The target is a sigma factor from Actinomycetes, possibly a single domain of it.

Target sequence: MADRAIFQDFVVARSDRLLRFAYLLTHDWATAEDLLQESLAKAWFAWPGIDEPEAYVRRVLITTYTGVPVANSENPTDIALNCGY

Starting antibody Fv, numbered sequentially along each chain: VH: DVQLQESGPSLVKPSQTLSLTCSVTGDSIEYSTWSWIRKFPGNRLEYMGFVIYETNTGYNPSLKSRISITRDTSKNQYYLDLNSVTTEDTATYYCANDENYYWGQGTLVTVSA VL: DIVLTQSPATLSVTPGNSVSLSCRASQSVSNHLHWYQQKSHESPRLLIKYATTRESGIPSRFSGSGSGTDFTLSINSVETEDFGMYFCQQGYNLPFTFGGGTKLEIK

In silico complex, binder last:
């Protein structure tokens, strides 16, 4: 829960840039807003283990847009997960 | 800490292809938006286009099918190709990161016979 | 394409005085209007993003206002380092477009 509050602060601080990135992917503001909302929901569940959160969310935006599943564990750009459950 | 540096020829003949490289240091290009912007004589700026990930691109319609923006993540570089140039393409060309508003130093390209 | 019209084209000012630069959009860009400064032989530098938000490291004498179609960049007590070109840019509709610029010069 505390880690999730930090996530919300991160999103508020970055939302303009993330929405712009989504707009450049989708070329449509309404689609971009929907994409961002879906991607942030996915990032919410992974948040406690994210090392580079903005890069992770941008990766989630791309993979959600293309339909390629987001890996939930380690890879070159993945974050080692430390689940606070 | 992100730095962008344009490189390529300073002189190109009409009808040839203008090819520029942007070398990026201090961050990976993989999950960011990378753009080209040019400044004509007389201080007019034009947003040329961008590339995100792999091959997702958006181009200024004024450039029609003459423009191609590509990238190579293994070299951390992205590229501009502008085909069939004329003297009207003489400008200073900048590479830029769209999310953090960083610009390279710019490179003047002159198109002349 | 959204046309941004900047006025005046040239603004002559004595250091210490305050100025306002105008940018008018041909259609609404909401708050997606950004202001850049470009000095001779330098790259553009972001001053104000999203109409009103000053970028980190930009002096407080710079401020932005407006929304929709009418935007203003204000410089209180102009300093000699402020002379140069000022551009507005809209990031609302592709292709993104720039205004024609205002040259701020010493009077």

All structures and effects on binding are computed, not measured, and may be mistaken.

The first mutant is heavy E99V/N100W with light N93W. In CDR-H3, Glu99 rests on target Phe21 and Asn100 hydrogen-bonds to target Arg17, while Asn93 in CDR-L3 grazes target Tyr23. Predicted binding is much weaker. No reliable pose emerges, so the cause is unclear, though three polar side chains turn hydrophobic at once.

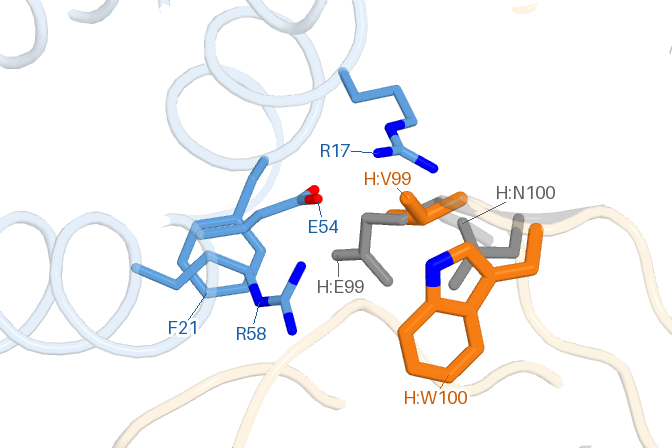
Heavy E99V/N100W overlaid on the parent's pose near target Arg17 and Phe21, with old side chains gray, new ones orange and target residues blue. Throughout, dashed lines are the polar contacts of just the one model drawn; the text follows the consensus of the predictions, so the two can differ.

Heavy Y53L replaces a CDR-H2 tyrosine lying against target Ile62. Predicted binding is essentially unchanged. Leucine keeps the contact, which apparently needs no ring.

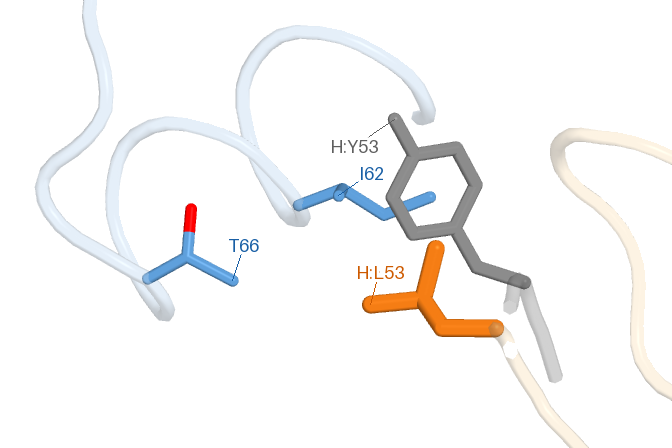
Heavy Y53L with target Ile62 and Thr66.

Next comes heavy Y31H/I52Y with light N93F. Tyr31 in CDR-H1 covers target Arg58, Arg59 and Ile62; Ile52 meets target Phe21, Leu24 and Leu25; Asn93 is peripheral. This is expected to be a far weaker binder. It has no trustworthy pose, but tyrosine may be too large for the hydrophobic site around heavy 52.

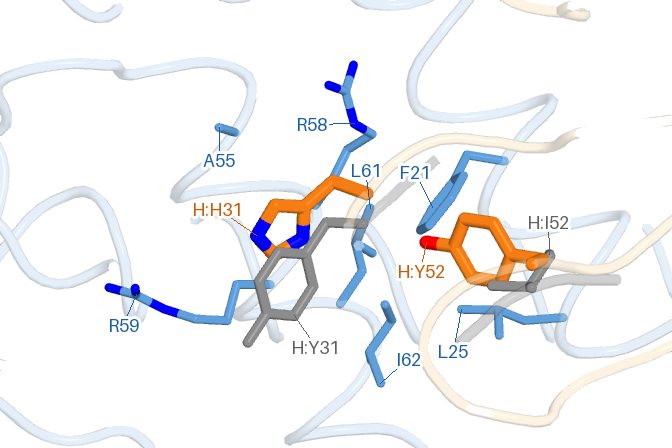
Heavy I52Y/Y31H overlaid on the parent's pose near target Phe21, Arg58 and Ile62.

Heavy I52L/D98E with light L94F revisits Ile52 on that site. Asp98 forms a salt bridge with target Arg20 and touches Leu24, and light Leu94 contacts target Tyr23, Leu24 and His27. Predicted binding is stronger, and this becomes the parent sequence. Leu52 additionally reaches target Ile62, Glu98 keeps the salt bridge, and Phe94 retains only a backbone hydrogen bond to Tyr23. The heavy swaps look the likelier helpers, but neither is isolated.

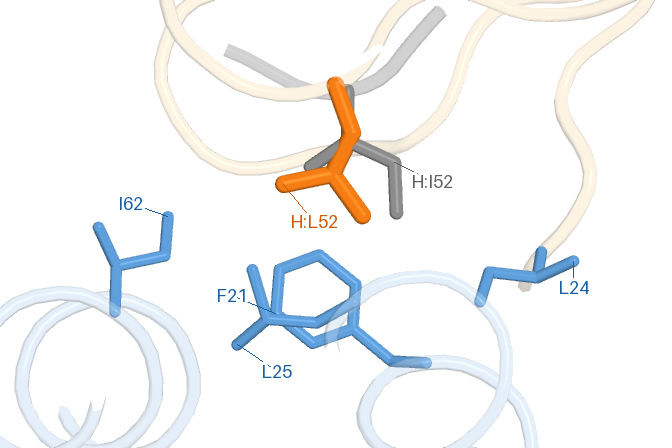
Heavy I52L with target Phe21, Leu24, Leu25 and Ile62.

Heavy N100D with light Y92R/F94L alters the hydrogen bond to target Arg17, a CDR-L3 tyrosine packed on target Trp29, and the newly placed Phe94. The combination is expected to help and is carried forward. Asp100 makes a salt bridge with Arg17, Arg92 still lies against Trp29, and the restored Leu94 packs on target Tyr23 again. Charge pairing and recovered packing could both contribute.

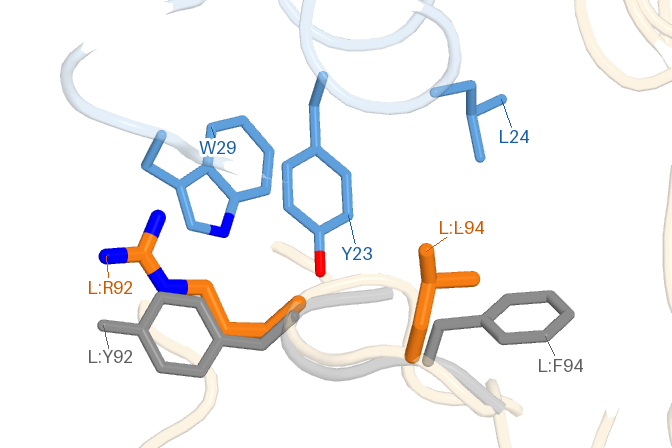
Light Y92R/F94L with target Tyr23, Leu24 and Trp29.

Light F96Y adds a hydroxyl to a CDR-L3 ring that sits on target Tyr23 and Leu24. The swap is expected to hurt. Both contacts persist, but light Tyr50 loses its hydrogen bond to the backbone of target Asp16. Perhaps accommodating the hydroxyl shifts the light chain.

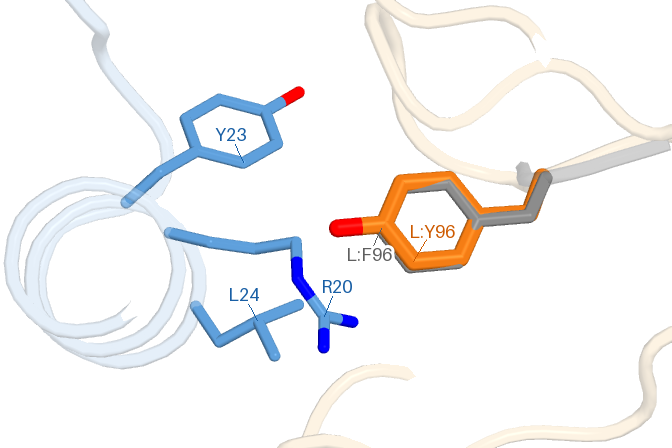
Light F96Y with target Arg20, Tyr23 and Leu24.

In heavy S32A/T33P with light Y50S, the outgoing Ser32 hydrogen-bonds to target Arg58, Thr33 touches target Leu24, and Tyr50 in CDR-L2 holds target Asp16. Predicted binding stays about level, so the parent sequence stands. Ala32 and Ser50 make no lasting contact, but Pro33 adds target Phe21, and heavy Tyr101 and light Gly91 gain hydrogen bonds to target Arg20. Gains may offset losses.

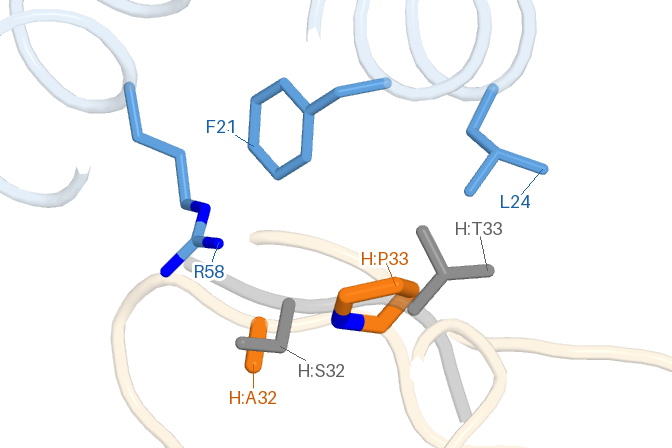
Heavy T33P/S32A with target Phe21, Leu24 and Arg58.

Heavy S32E/E99Y with light F96L changes two partners of target Arg58: Ser32, and Glu99, which now forms a salt bridge with it and also contacts Arg17 and Phe21. Phe96 lies on target Tyr23 and Leu24. The mutant is expected to be a weaker binder. Glu32 takes over the salt bridge and Tyr99 spreads to target Leu18 and Glu54, but Leu96 only brushes Arg20. Losing the ring's packing may outweigh the additions.

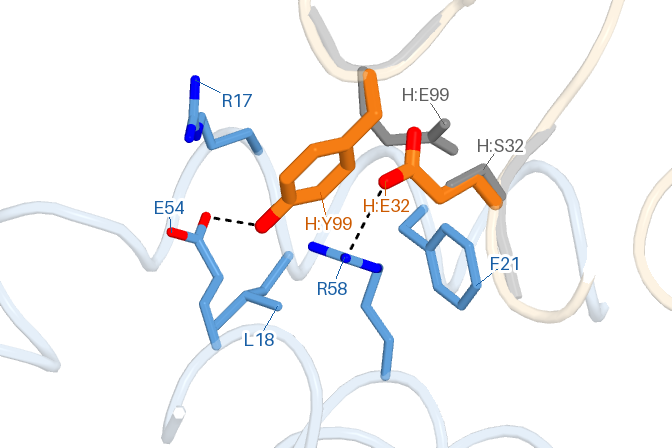
Heavy E99Y/S32E with target Arg17, Phe21, Glu54 and Arg58.

Heavy L52Y/D100R with light F96M replaces the leucine on target Phe21, Leu24 and Leu25, the aspartate paired with target Arg17, and the ring on target Tyr23. Predicted binding is far weaker, and no dependable pose is found. Crowding at heavy 52 and repulsion between heavy Arg100 and target Arg17 are both plausible.

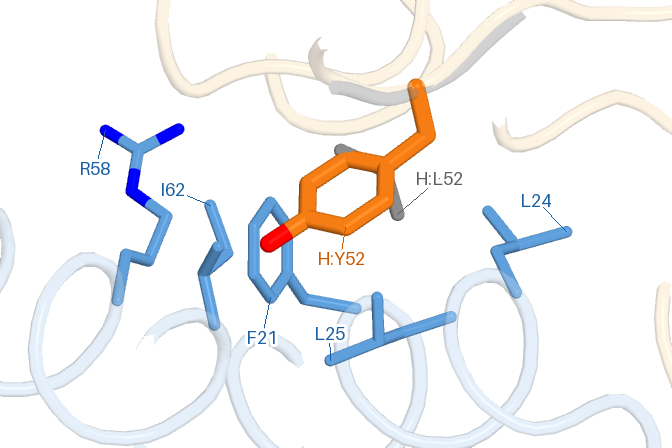
Heavy L52Y overlaid on the parent's pose near target Phe21, Leu24 and Leu25.

Heavy E99Q removes the charge facing target Arg58. Predicted binding hardly moves. Gln99 loses the salt bridge but keeps the backbone hydrogen bond to target Arg17 and the packing on Phe21, suggesting that this charge is dispensable.

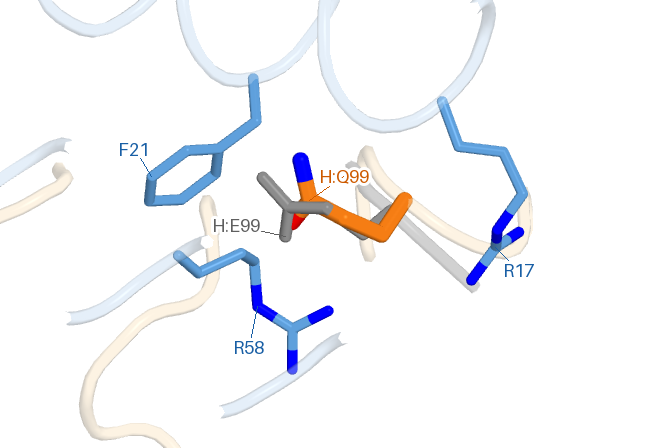
Heavy E99Q with target Arg17, Phe21 and Arg58.

Heavy L52F puts a ring where leucine meets target Phe21, Leu24 and Leu25. It is expected to hurt badly. Phe52 touches Phe21, Leu25 and Ile62 but not Leu24, and nearby heavy Asn56 comes away from Leu25. The rigid ring probably fits this site poorly, hydrophobic though it is.

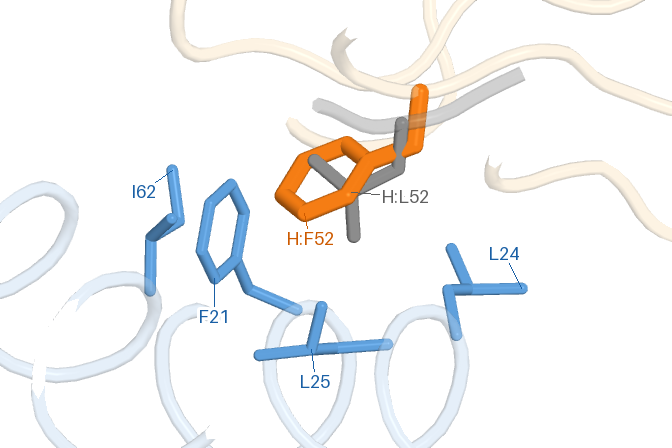
Heavy L52F with target Phe21, Leu24, Leu25 and Ile62.

Heavy Y31E/L52I with light L94G changes the tyrosine on target Arg59 and Ile62, the leucine on Phe21, and the leucine on Tyr23. A much weaker binder is expected, with no convincing pose. Since isoleucine served at heavy 52 originally, lost packing at heavy 31 or light 94 is the more natural suspect.

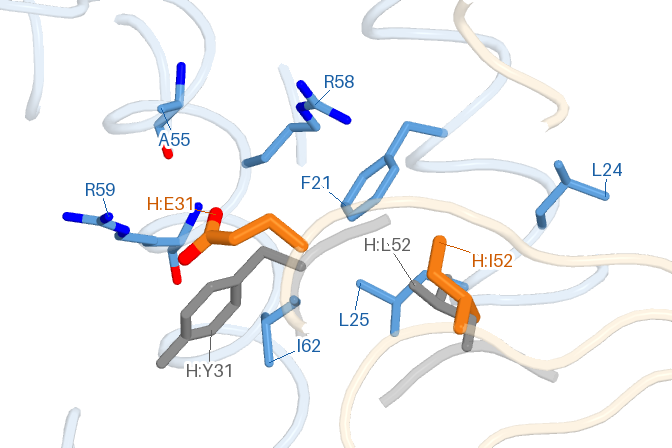
Heavy L52I/Y31E overlaid on the parent's pose near target Phe21, Arg59 and Ile62.

Heavy Y31W enlarges the residue that packs on target Arg59 and Ile62 and makes a backbone hydrogen bond to Arg58. Predicted binding is about the same. Trp31 drops that bond but keeps the packing, so there seems to be room for either ring.

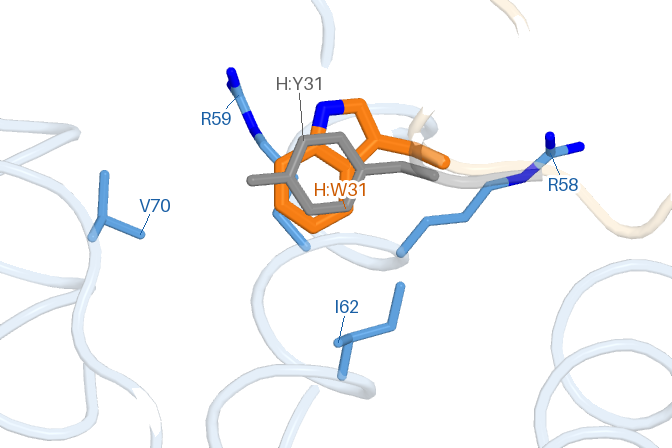
Heavy Y31W with target Arg58, Arg59 and Ile62.

Heavy F50Q exchanges a CDR-H2 ring touching target Leu24 and His27 for a polar amide. This is expected to be a stronger binder and becomes the parent sequence. Gln50 only skims His27, while heavy Tyr53, heavy Tyr101 and light Leu94 gain packing on target Leu25, Arg20 and Leu24, respectively. Less bulk may let the loops settle, but the same gains accompanied the neutral heavy E99Q, so contacts alone do not explain the result.

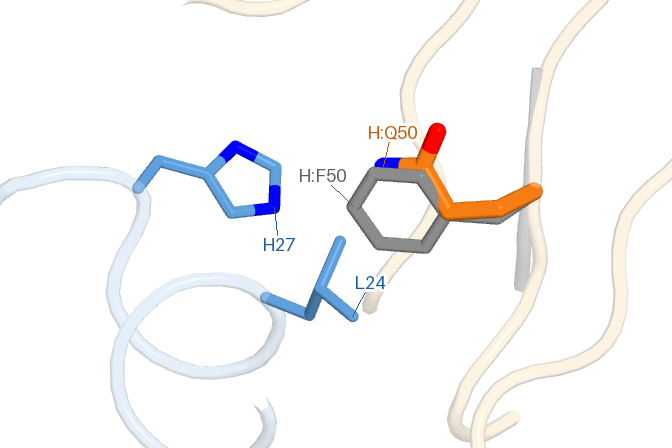
Heavy F50Q with target Leu24 and His27.

Heavy L52F with light R92K/N93V acts on Leu52, now against target Phe21, Leu25 and Ile62, on Arg92 against target Trp29, and on the marginal Asn93. Predicted binding is much weaker. Packing partners stay the same, although light Lys92 and heavy Tyr31 lose backbone hydrogen bonds to target Tyr23 and Arg58, respectively. Phe52 is the likely cause, given its effect alone.

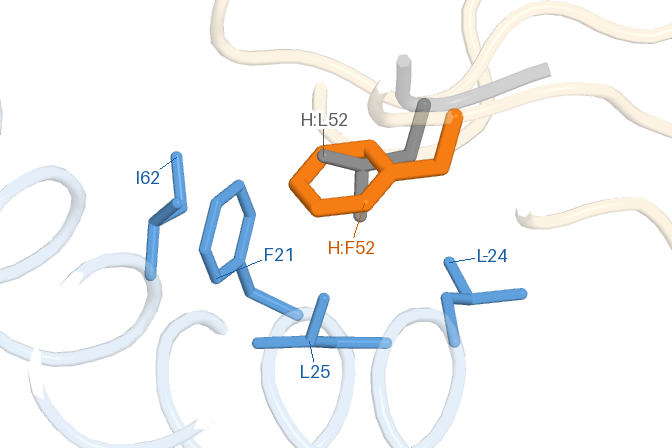
Heavy L52F with target Phe21, Leu24, Leu25 and Ile62.

Heavy L52I returns the original residue to the site formed by target Phe21, Leu25 and Ile62. It is expected to make little difference. Ile52 holds those contacts and adds Leu24, while heavy Asn56 loses a hydrogen bond to target His27. Either branched aliphatic side chain appears to fit.

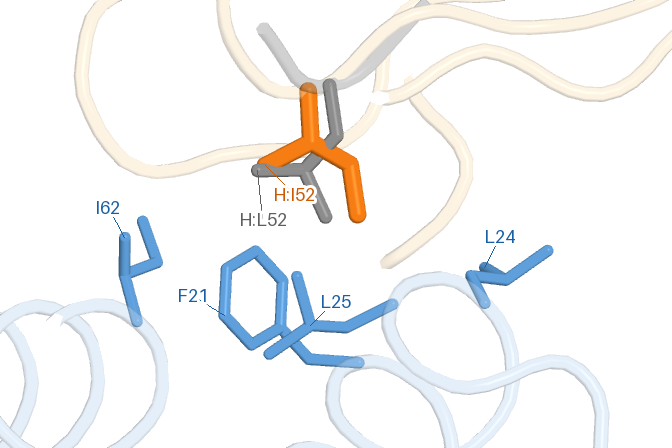
Heavy L52I with target Phe21, Leu24, Leu25 and Ile62.

Heavy E99D shortens a side chain now resting on target Phe21 and Arg58. Predicted binding is comparable, and Glu99 stays. Asp99 trades that packing for a backbone hydrogen bond to target Arg17, so the packing is probably minor.

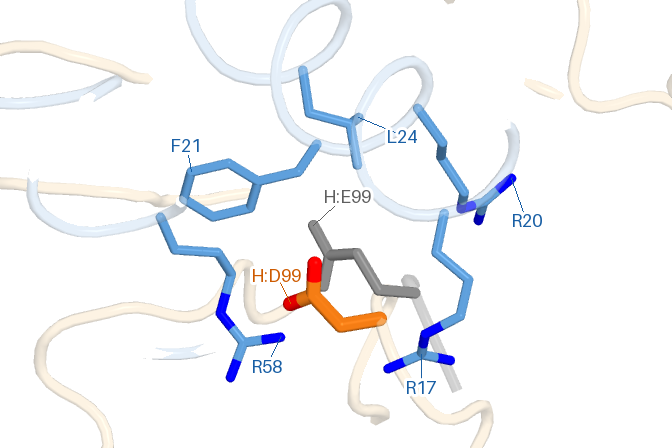
Heavy E99D with target Arg17, Phe21 and Arg58.

Heavy E98D/E99W with light R92W changes the salt bridge to target Arg20, the glutamate on Phe21 and Arg58, and the arginine on Trp29. Together the swaps are expected to hurt greatly. Trp99 packs widely, but Asp98 has no stable contact, and Trp92 stays on Trp29 without the backbone hydrogen bonds. Aspartate reached Arg20 in the starting design, so its bulky new neighbor may be displacing it.

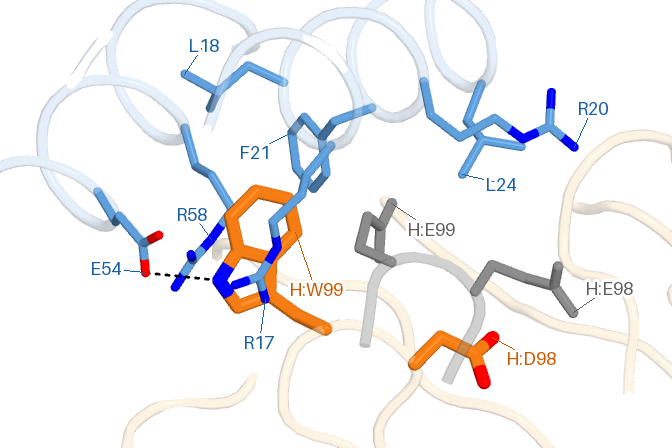
Heavy E99W/E98D with target Arg17, Arg20, Phe21 and Arg58.

The best design carries heavy F50Q/I52L/D98E/N100D and light Y92R. Its modelled interface is confident, and it is expected to be a much stronger binder than the start.

Final sequences: VH: DVQLQESGPSLVKPSQTLSLTCSVTGDSIEYSTWSWIRKFPGNRLEYMGQVLYETNTGYNPSLKSRISITRDTSKNQYYLDLNSVTTEDTATYYCANEEDYYWGQGTLVTVSA VL: DIVLTQSPATLSVTPGNSVSLSCRASQSVSNHLHWYQQKSHESPRLLIKYATTRESGIPSRFSGSGSGTDFTLSINSVETEDFGMYFCQQGRNLPFTFGGGTKLEIK

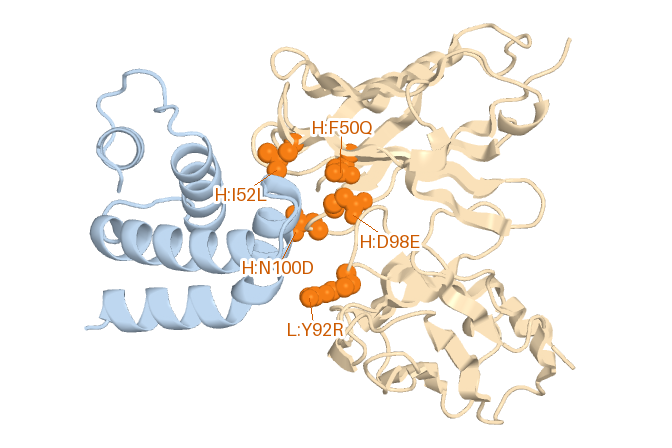
The final complex, with the target pale blue, the binder pale orange and side chains that differ from the start as orange spheres.

The predictions favor acids at heavy 98 and 100, facing target Arg20 and Arg17, and leucine or isoleucine at heavy 52, against target Phe21, Leu25 and Ile62. Glutamine is preferred to phenylalanine at heavy 50. Target Tyr23 and Leu24 are well served by light Phe96 and Leu94, and target Trp29 by light Arg92, although that swap is never tested alone. Heavy 31 accepts tyrosine or tryptophan over target Arg59 and Ile62, heavy 53 tyrosine or leucine, and heavy 99 glutamate, glutamine or aspartate.

The clearest things to avoid are an aromatic ring at heavy 52 and a hydroxyl on light Phe96. Hydrophobic or aromatic residues at heavy 99 and light 93, and a positive charge at heavy 100, also accompany weaker predicted binding, though only in combination with other swaps.